Student: The target is a type II toxin-antitoxin system mRNA interferase toxin of the RelE/StbE family, from the Patescibacteria group.

Target sequence: MLNIITDTKFKKSFKKKDKFVQNKTIERIRIFRKDPFNILLNNHSLEGEYKGKRSFNITGDYRIIFYYINEDTVCFIDIGTHSELYE

Starting nanobody, numbered sequentially: QVQLQESGGGLVQAGGSLRLSCAASGFTVSPNNMGWYRQAPGKEREFVAAIQSNGGIYYADSVKGRFTISRDNAKNTVYLQMNSLKPEDTAVYYCAMVEESRGGETEYWGQGTQVTVSS

Here is the predicted structure of the unmutated complex.
Amino acid sequence: MLNIITDTKFKKSFKKKDKFVQNKTIERIRIFRKDPFNILLNNHSLEGEYKGKRSFNITGDYRIIFYYINEDTVCFIDIGTHSELYE
Amino acid sequence: QVQLQESGGGLVQAGGSLRLSCAASGFTVSPNNMGWYRQAPGKEREFVAAIQSNGGIYYADSVKGRFTISRDNAKNTVYLQMNSLKPEDTAVYYCAMVEESRGGETEYWGQGTQVTVSS
């Protein structure tokens, strides 16, 4: 299973989400740790502002931005909607 | 209505090969993320392989080097070539697709095809 490290910005953004989004995030992180390429997650490389980073989907338009520290460990950078993350 | 239809399952001796196909119908023209999952009796459904809309390909550790996923976008079909089959590969294999829209995501699952590997 993947090890997760969280950036301060991720922690702040997560705390600001409503309870429904927080609960879905916990569920999706559990899936991500076991099967990071489960198709529900749409785990893919990003371009532009987040070049070198990846994202996976939570629910609706919410996603987590992250990168691999090594084969077994990732760092979560931020969480939000497309609009929140790219503006 | 989106439908996924698996084919190519069956009974095979250990060390043998099978090729699974998953034809998708009712789709829009855009490529979607697709993959294969399997479920053995008394076990949870587990990830096998994925092919993303951008061409990214990923495998579960238990099948790396033995299984190959591929896609024919013109036919909306995904394949799973399974080589060097082992008795522990025995399961119902499911094709899955995720369609993303502005309002969220929708999962589609096939009915499954049985793969049985005898020793």

Tutor: All structures and binding effects here are computed, and would need experiments to confirm them.

Student: I'm worried that threonine in place of the binder's Ala50, with arginine in place of Glu107, might wreck binding. Should I be?

Tutor: Yes, binding is predicted to worsen. Ala50 grazes the target's Phe37 and Ile39, while Glu107 rests against its Leu40. The variant has no reliable pose, so either the branched threonine or the charge reversal could be responsible.

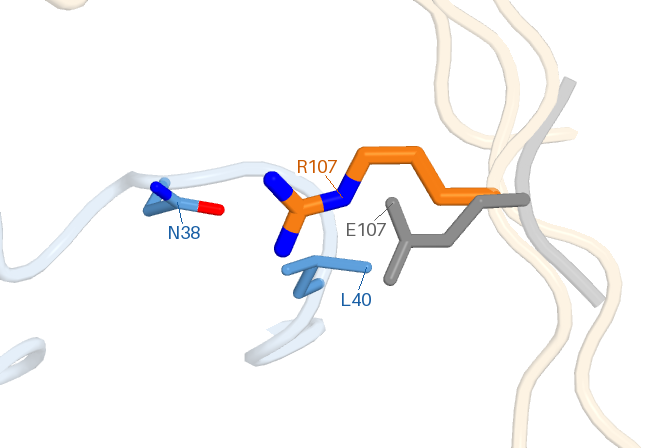
Arginine in place of Glu107, overlaid on the earlier pose, with the old side chain gray, the new one orange, and target Asn38 and Leu40 blue. Only one of the repeated predictions is pictured each time, with dashes for its possible hydrogen bonds; some don't hold up in repeat predictions, and the text doesn't count them.

Student: What does tyrosine in place of Glu105 do to the strength of the complex?

Tutor: It weakens it, in the prediction. Glu105, in the binder's CDR3 loop, forms a salt bridge with target Arg28. A neutral tyrosine cannot supply that charge pairing, which is the likely cost.

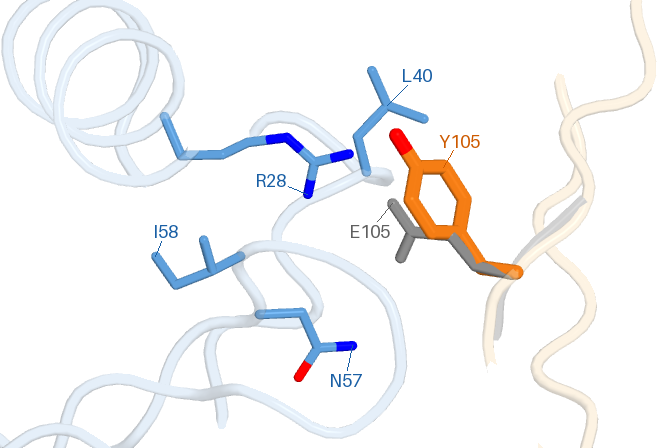
Tyrosine in place of Glu105, overlaid on the earlier pose near target Arg28, Leu40 and Asn57.

Student: Before I order methionine in place of Ala50 with phenylalanine in place of Tyr58, does the pair hurt binding?

Tutor: Yes, predicted binding suffers. Tyr58 in CDR2 lies against target Phe37 and hydrogen-bonds to target Arg54. Phenylalanine keeps the ring but lacks the hydroxyl, and methionine may crowd the space around Ala50. The two effects cannot be separated.

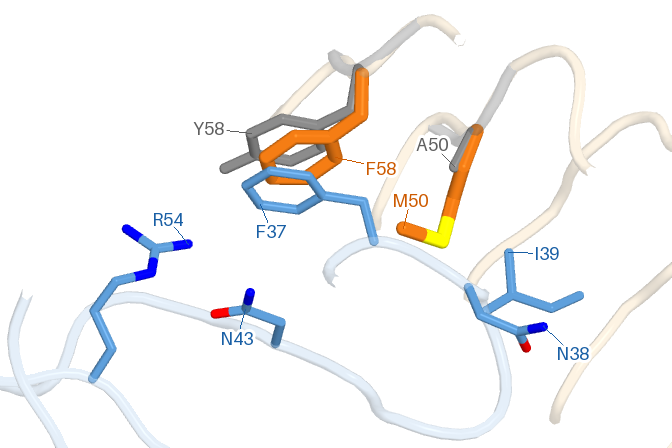
Phenylalanine in place of Tyr58 and methionine in place of Ala50, overlaid on the earlier pose near target Phe37, Ile39 and Arg54.

Student: I'm tempted to drop asparagine in place of Gln52, with alanine in place of Met97, from the panel. Would I miss a better binder?

Tutor: No, drop it; computed binding declines. Gln52 hydrogen-bonds to the backbone of target Asn43, and Met97 just brushes target Ile39. Both replacements are shorter, so either might fail to reach its partner.

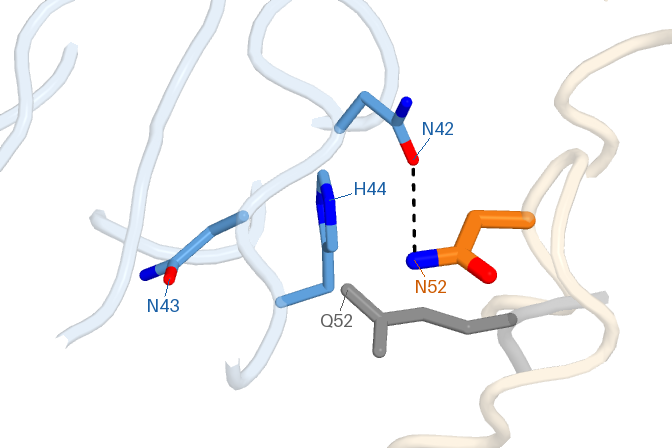
Asparagine in place of Gln52, with target Asn42, Asn43 and His44.

Student: Should I worry about isoleucine in place of Glu105?

Tutor: Yes, binding is expected to weaken. Like tyrosine, isoleucine cannot form the salt bridge to target Arg28. Two differently shaped neutral residues both falling short suggests that the negative charge matters.

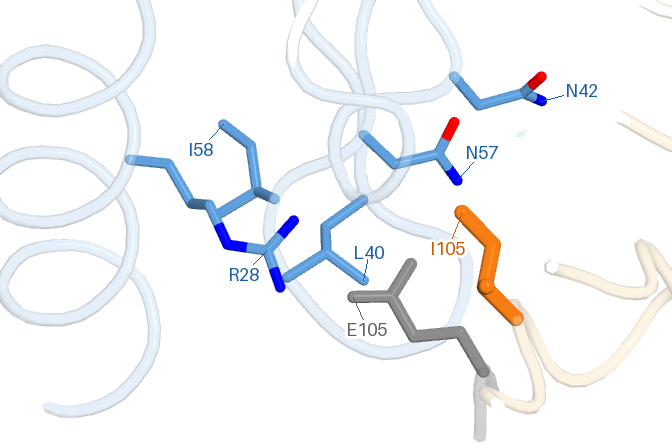
Isoleucine in place of Glu105, with target Arg28, Leu40 and Asn57.

Student: How does serine in place of Gly104 affect the complex's strength?

Tutor: Nothing notable is predicted. Gly104 only skims target Gly60, and serine finds no lasting contact. The hydrogen bond from binder Tyr58 to target Arg54 also disappears, hinting that it contributes little. The starting design remains the current lead.

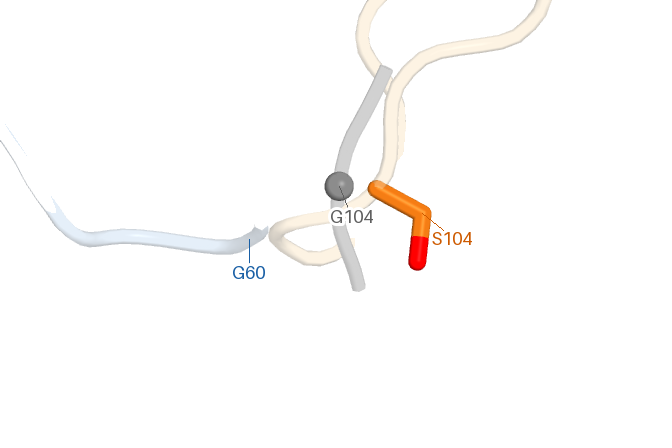
Serine in place of Gly104, with target Gly60.

Student: Before isoleucine in place of Val98 and histidine in place of Glu100 go on the order sheet together, do they hurt binding?

Tutor: Yes, modelled binding suffers. Val98 nestles against the target's hydrophobic Ile39 and Leu40, and Glu100 hydrogen-bonds to its Asn57. Isoleucine may overfill a snug spot, or histidine may suit the polar contact poorly; with no dependable pose, that stays open.

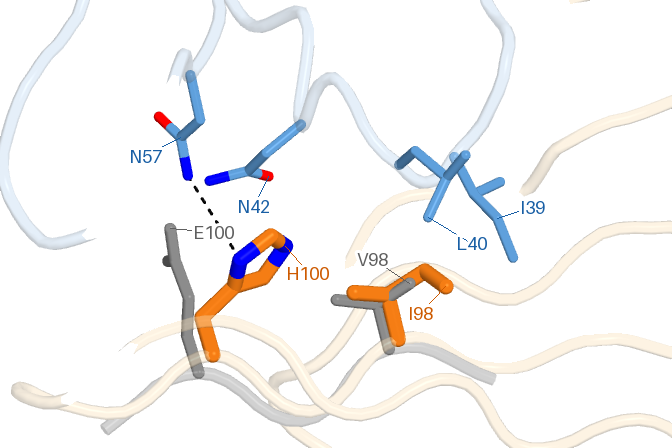
Histidine in place of Glu100 and isoleucine in place of Val98, with target Ile39, Leu40, Asn42 and Asn57.

Student: Would skipping leucine in place of Asn33, with tryptophan in place of Ala50, mean missing a better binder?

Tutor: No, binding is predicted to decline. Asn33 in CDR1 hydrogen-bonds to target Asn42, which a leucine side chain cannot do. Tryptophan also brings a bulky double ring where alanine's methyl already reaches target Phe37 and Ile39. Either could account for the loss.

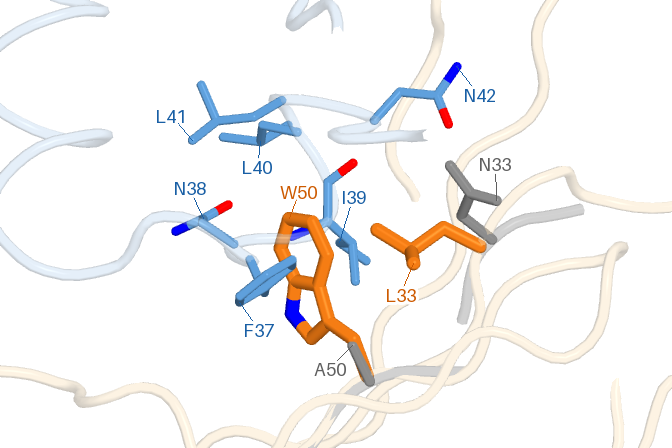
Tryptophan in place of Ala50 and leucine in place of Asn33, overlaid on the earlier pose near target Phe37, Ile39 and Asn42.

Student: Could aspartate in place of Asn33 spoil binding?

Tutor: Yes, the prediction is worse. Aspartate has nearly the same shape, but it is charged and lacks the amide's hydrogen-bond donor. I infer that the contact with target Asn42 prefers a neutral amide.

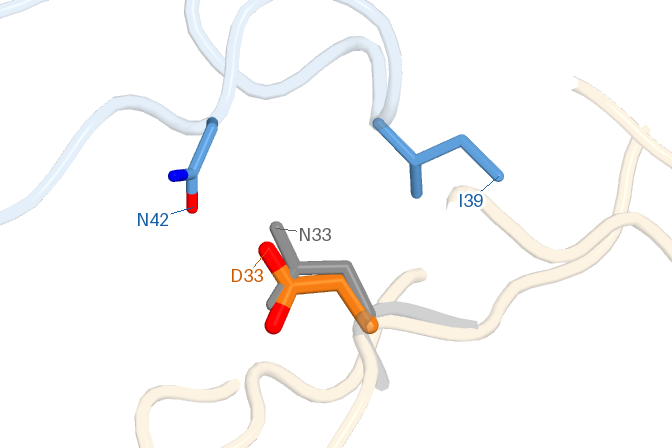
Aspartate in place of Asn33, overlaid on the earlier pose near target Ile39 and Asn42.

Student: What happens to the complex with tyrosine in place of Gly35?

Tutor: It is computed to weaken. Gly35 makes glancing contact with target Ile39 despite having no side chain, so there may be no room for a large ring.

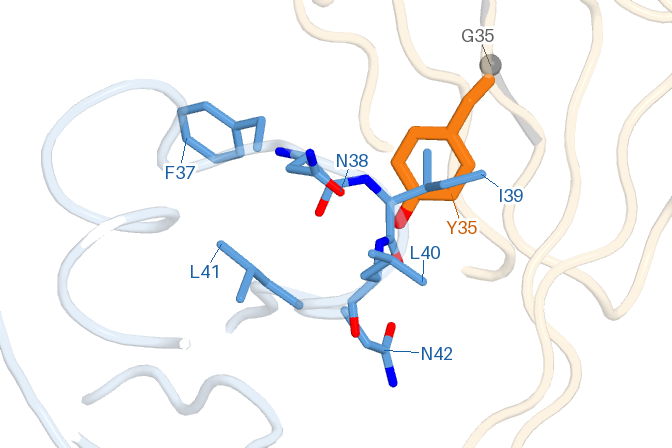
Tyrosine in place of Gly35, overlaid on the earlier pose near target Phe37 through Asn42.

Student: Before I order tyrosine in place of Gln52, tell me: does it hurt binding?

Tutor: No, it is predicted to help, and this variant becomes the current lead. Glutamine hydrogen-bonds to the backbone of target Asn43. Tyrosine instead bonds to the backbone of the target's Phe37 and Asn38, while packing against its Phe37, Ile39 and Asn42. A ring tipped with a hydroxyl seems well suited to this mix of greasy side chains and exposed backbone.

Elsewhere, binder Asn33, Phe47 and Glu105 gain packing against target Ile39, Asn38 and Asn57, respectively. The binder also gives up Glu44's salt bridge to target Lys34, Phe47's contact with target Phe37, and Tyr58's bond to target Arg54.

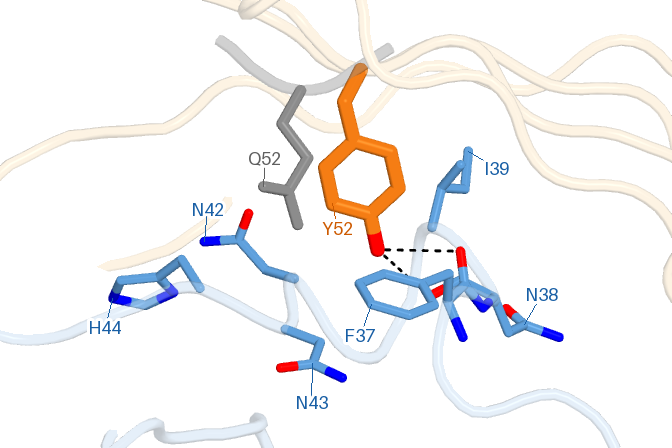
Tyrosine in place of Gln52, with target Phe37, Asn38, Ile39, Asn42 and Asn43.

Student: I'm tempted to drop the variant with threonine in place of both Tyr52 and Glu100. Would I lose a better binder?

Tutor: No, predicted binding falls sharply. Threonine is probably too short to reproduce Tyr52's packing and backbone bonds. Glu100, which hydrogen-bonds to target Asn42 in the current lead, changes too, so neither replacement takes sole blame.

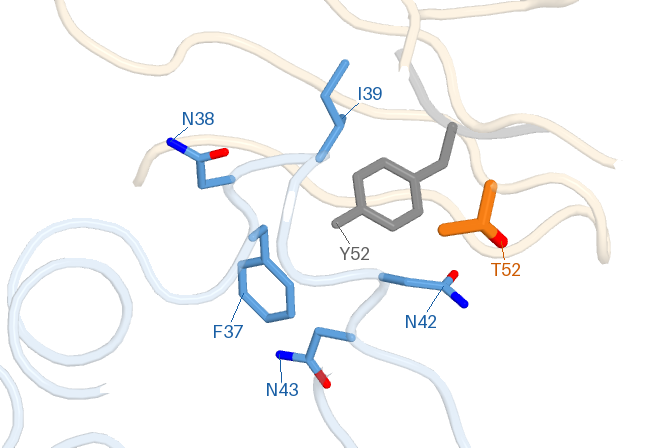
Threonine in place of Tyr52, with target Phe37, Asn38, Ile39 and Asn42.

Student: I'm worried about isoleucine in place of Met34 with phenylalanine in place of Glu100. Should I be?

Tutor: No, binding is predicted to improve greatly, and both carry forward into the current lead. Binder residue 34 only grazes target Ile39, before and after. Phe100 trades glutamate's hydrogen bond for packing against target Leu40, Asn42 and Asn57, plausibly covering that surface better. Binder Phe47 regains target Phe37, and Glu105 leaves target Asn57 for the salt bridge with target Arg28. The ring is the more visible change, but this round does not isolate it.

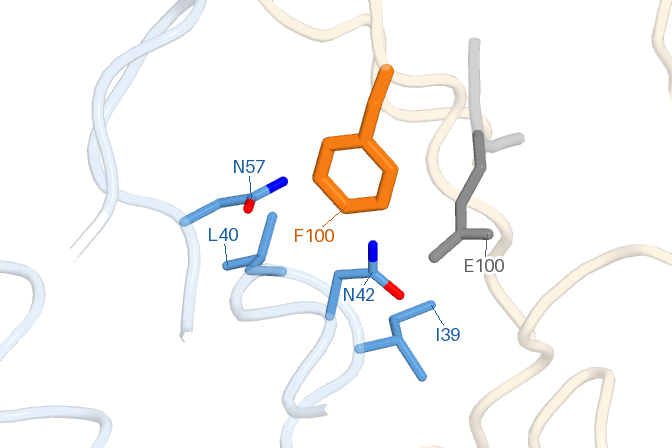
Phenylalanine in place of Glu100, with the earlier binder overlaid on the variant's pose near target Ile39, Leu40, Asn42 and Asn57.

Student: What does asparagine in place of Tyr52 do to binding strength?

Tutor: It weakens it greatly, by the prediction. Tyr52 bonds to the backbone of target Phe37 and Asn38 and presses against target Phe37 and Asn42. Asparagine can form hydrogen bonds, but probably lacks the reach and surface to do both jobs.

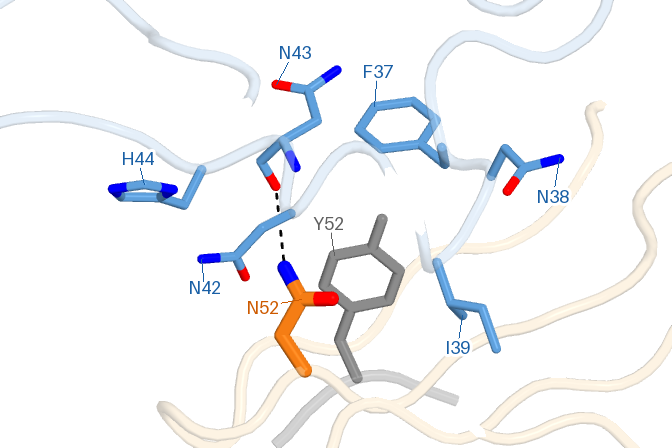
Asparagine in place of Tyr52, with target Phe37, Asn38, Ile39 and Asn42.

Student: Before leucine in place of Gly103 goes on the order sheet, does it hurt?

Tutor: Yes, computed binding suffers badly. Gly103 hardly meets target Gly60, so that contact does not explain it. CDR3 may need glycine's backbone freedom here, or lack space for leucine.

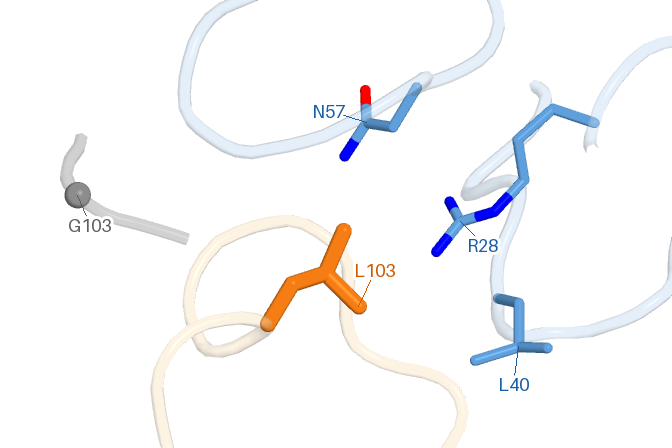
Leucine in place of Gly103, overlaid on the earlier pose near target Arg28, Leu40 and Asn57.

Student: If I drop histidine in place of Asn33 with phenylalanine in place of Tyr58, do I miss a better binder?

Tutor: No, expected binding declines steeply. Asn33 sits against target Ile39 and bonds to target Asn42, where histidine may be too bulky. Tyr58 now only packs against target Phe37, which phenylalanine could also do, but that replacement is never tested alone and cannot be cleared.

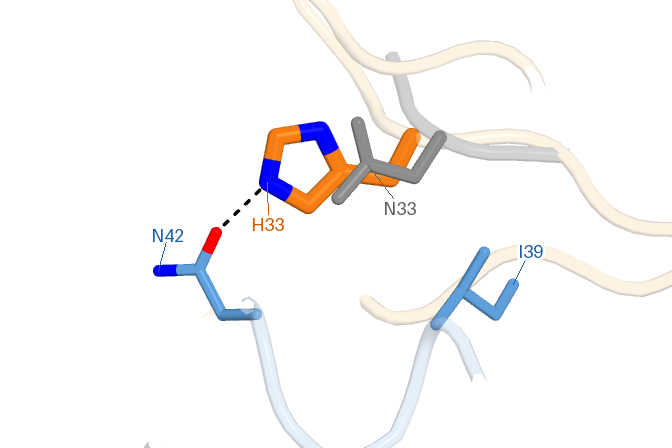
Histidine in place of Asn33, with target Ile39 and Asn42.

Student: Should I worry about valine in place of Tyr52 together with alanine in place of Arg102?

Tutor: Yes, binding is predicted to be far worse. Valine has neither the ring nor the hydroxyl that Tyr52 offers target Phe37 and Asn38. Alanine also removes most of a side chain that leans on target Asp61, so both may contribute.

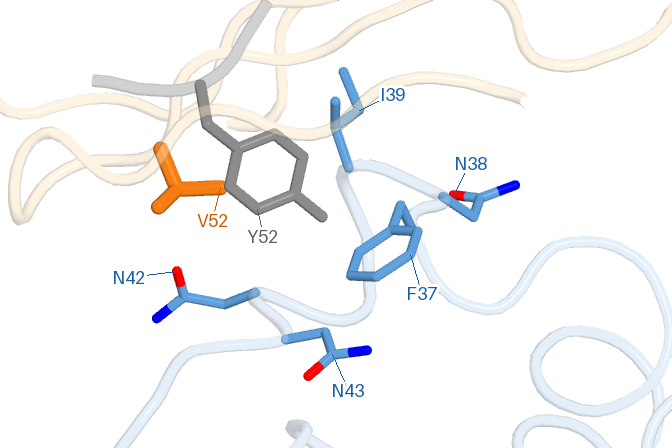
Valine in place of Tyr52, with target Phe37, Asn38, Ile39 and Asn42.

Student: What do threonine in place of Ile57 and arginine in place of Ser101 do to the complex?

Tutor: They strengthen it in the prediction, and both join the current lead. The contacts do not explain why. Binder residue 57 has no persistent target contact either way, and Arg101 has none, whereas Ser101 brushes target Gly60 and Asp61. Tyr52 even loses its packing against target Asn42, as does Phe100 against target Asn57.

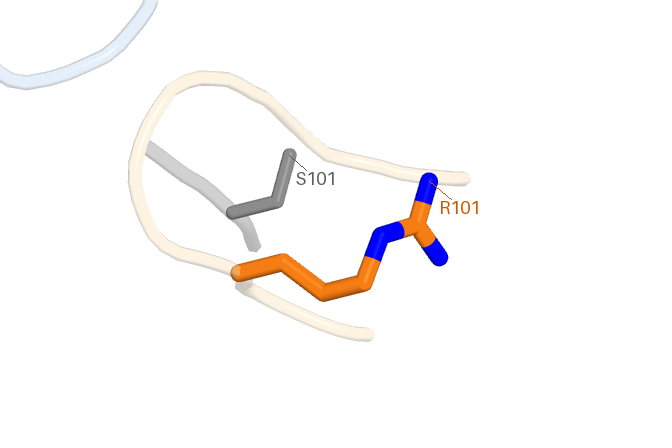
Arginine in place of Ser101, with no target residue near enough to be drawn.

Student: Before I order tryptophan in place of Tyr52, does it hurt binding?

Tutor: Yes, modelled binding suffers severely, and no trustworthy pose emerges. Tyr52 lies against target Phe37 and bonds to the backbone there and at target Asn38. Tryptophan is larger and has no hydroxyl, so being aromatic is apparently not enough.

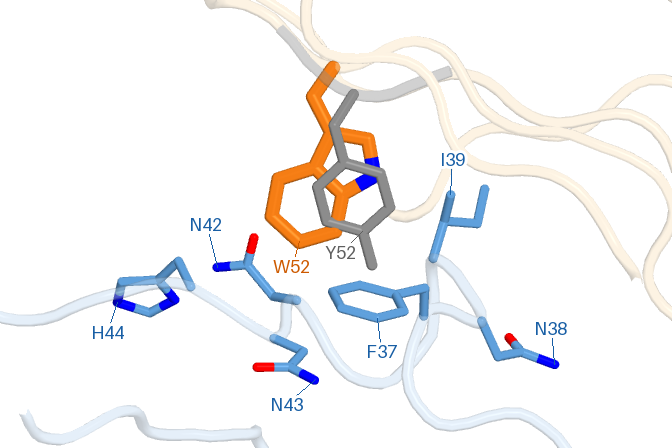
Tryptophan in place of Tyr52, with target Phe37, Asn38, Ile39 and Asn42.

Student: Which design comes out best overall?

Tutor: The one carrying Ile34, Tyr52, Thr57, Phe100 and Arg101. It is predicted to bind far better than the start, with a confidently modelled interface.

Its sequence: QVQLQESGGGLVQAGGSLRLSCAASGFTVSPNNIGWYRQAPGKEREFVAAIYSNGGTYYADSVKGRFTISRDNAKNTVYLQMNSLKPEDTAVYYCAMVEFRRGGETEYWGQGTQVTVSS

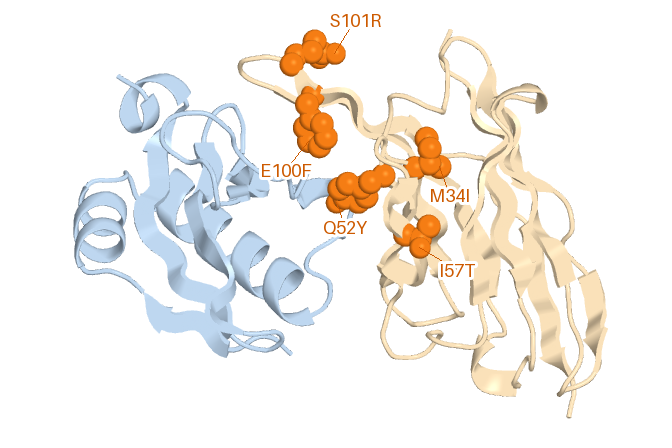
The whole final complex, with the target pale blue, the binder pale orange, and side chains that differ from the start as orange spheres.

Student: So what does this target want from a binder?

Tutor: The predictions favor covering the target's Phe37, Asn38, Ile39, Leu40 and Asn42 with rings and well-placed hydrogen bonds. The clearest preference is tyrosine at binder position 52, which combines packing with backbone bonding. They also favor a neutral amide at 33, facing target Asn42, and a negative charge at 105, facing target Arg28. Phenylalanine at 100 is favored in company with Ile34, and Thr57 with Arg101 is likewise supported only as a pair.

Around these, the binder's framework Tyr37 packs and hydrogen-bonds at target Asn38 and Ile39, and its Phe47 covers target Asp35, Phe37 and Asn38, though neither is varied here. Binder Tyr58, Val98 and Glu107 rest against target Phe37, Ile39 and Leu40, respectively.

The predictions argue against shrinking or enlarging the binder's Tyr52, making Asn33 acidic, neutralizing Glu105, or putting bulk at Gly35 or Gly103. Larger residues in place of Ala50 also look unfavorable, though that evidence comes only from paired replacements.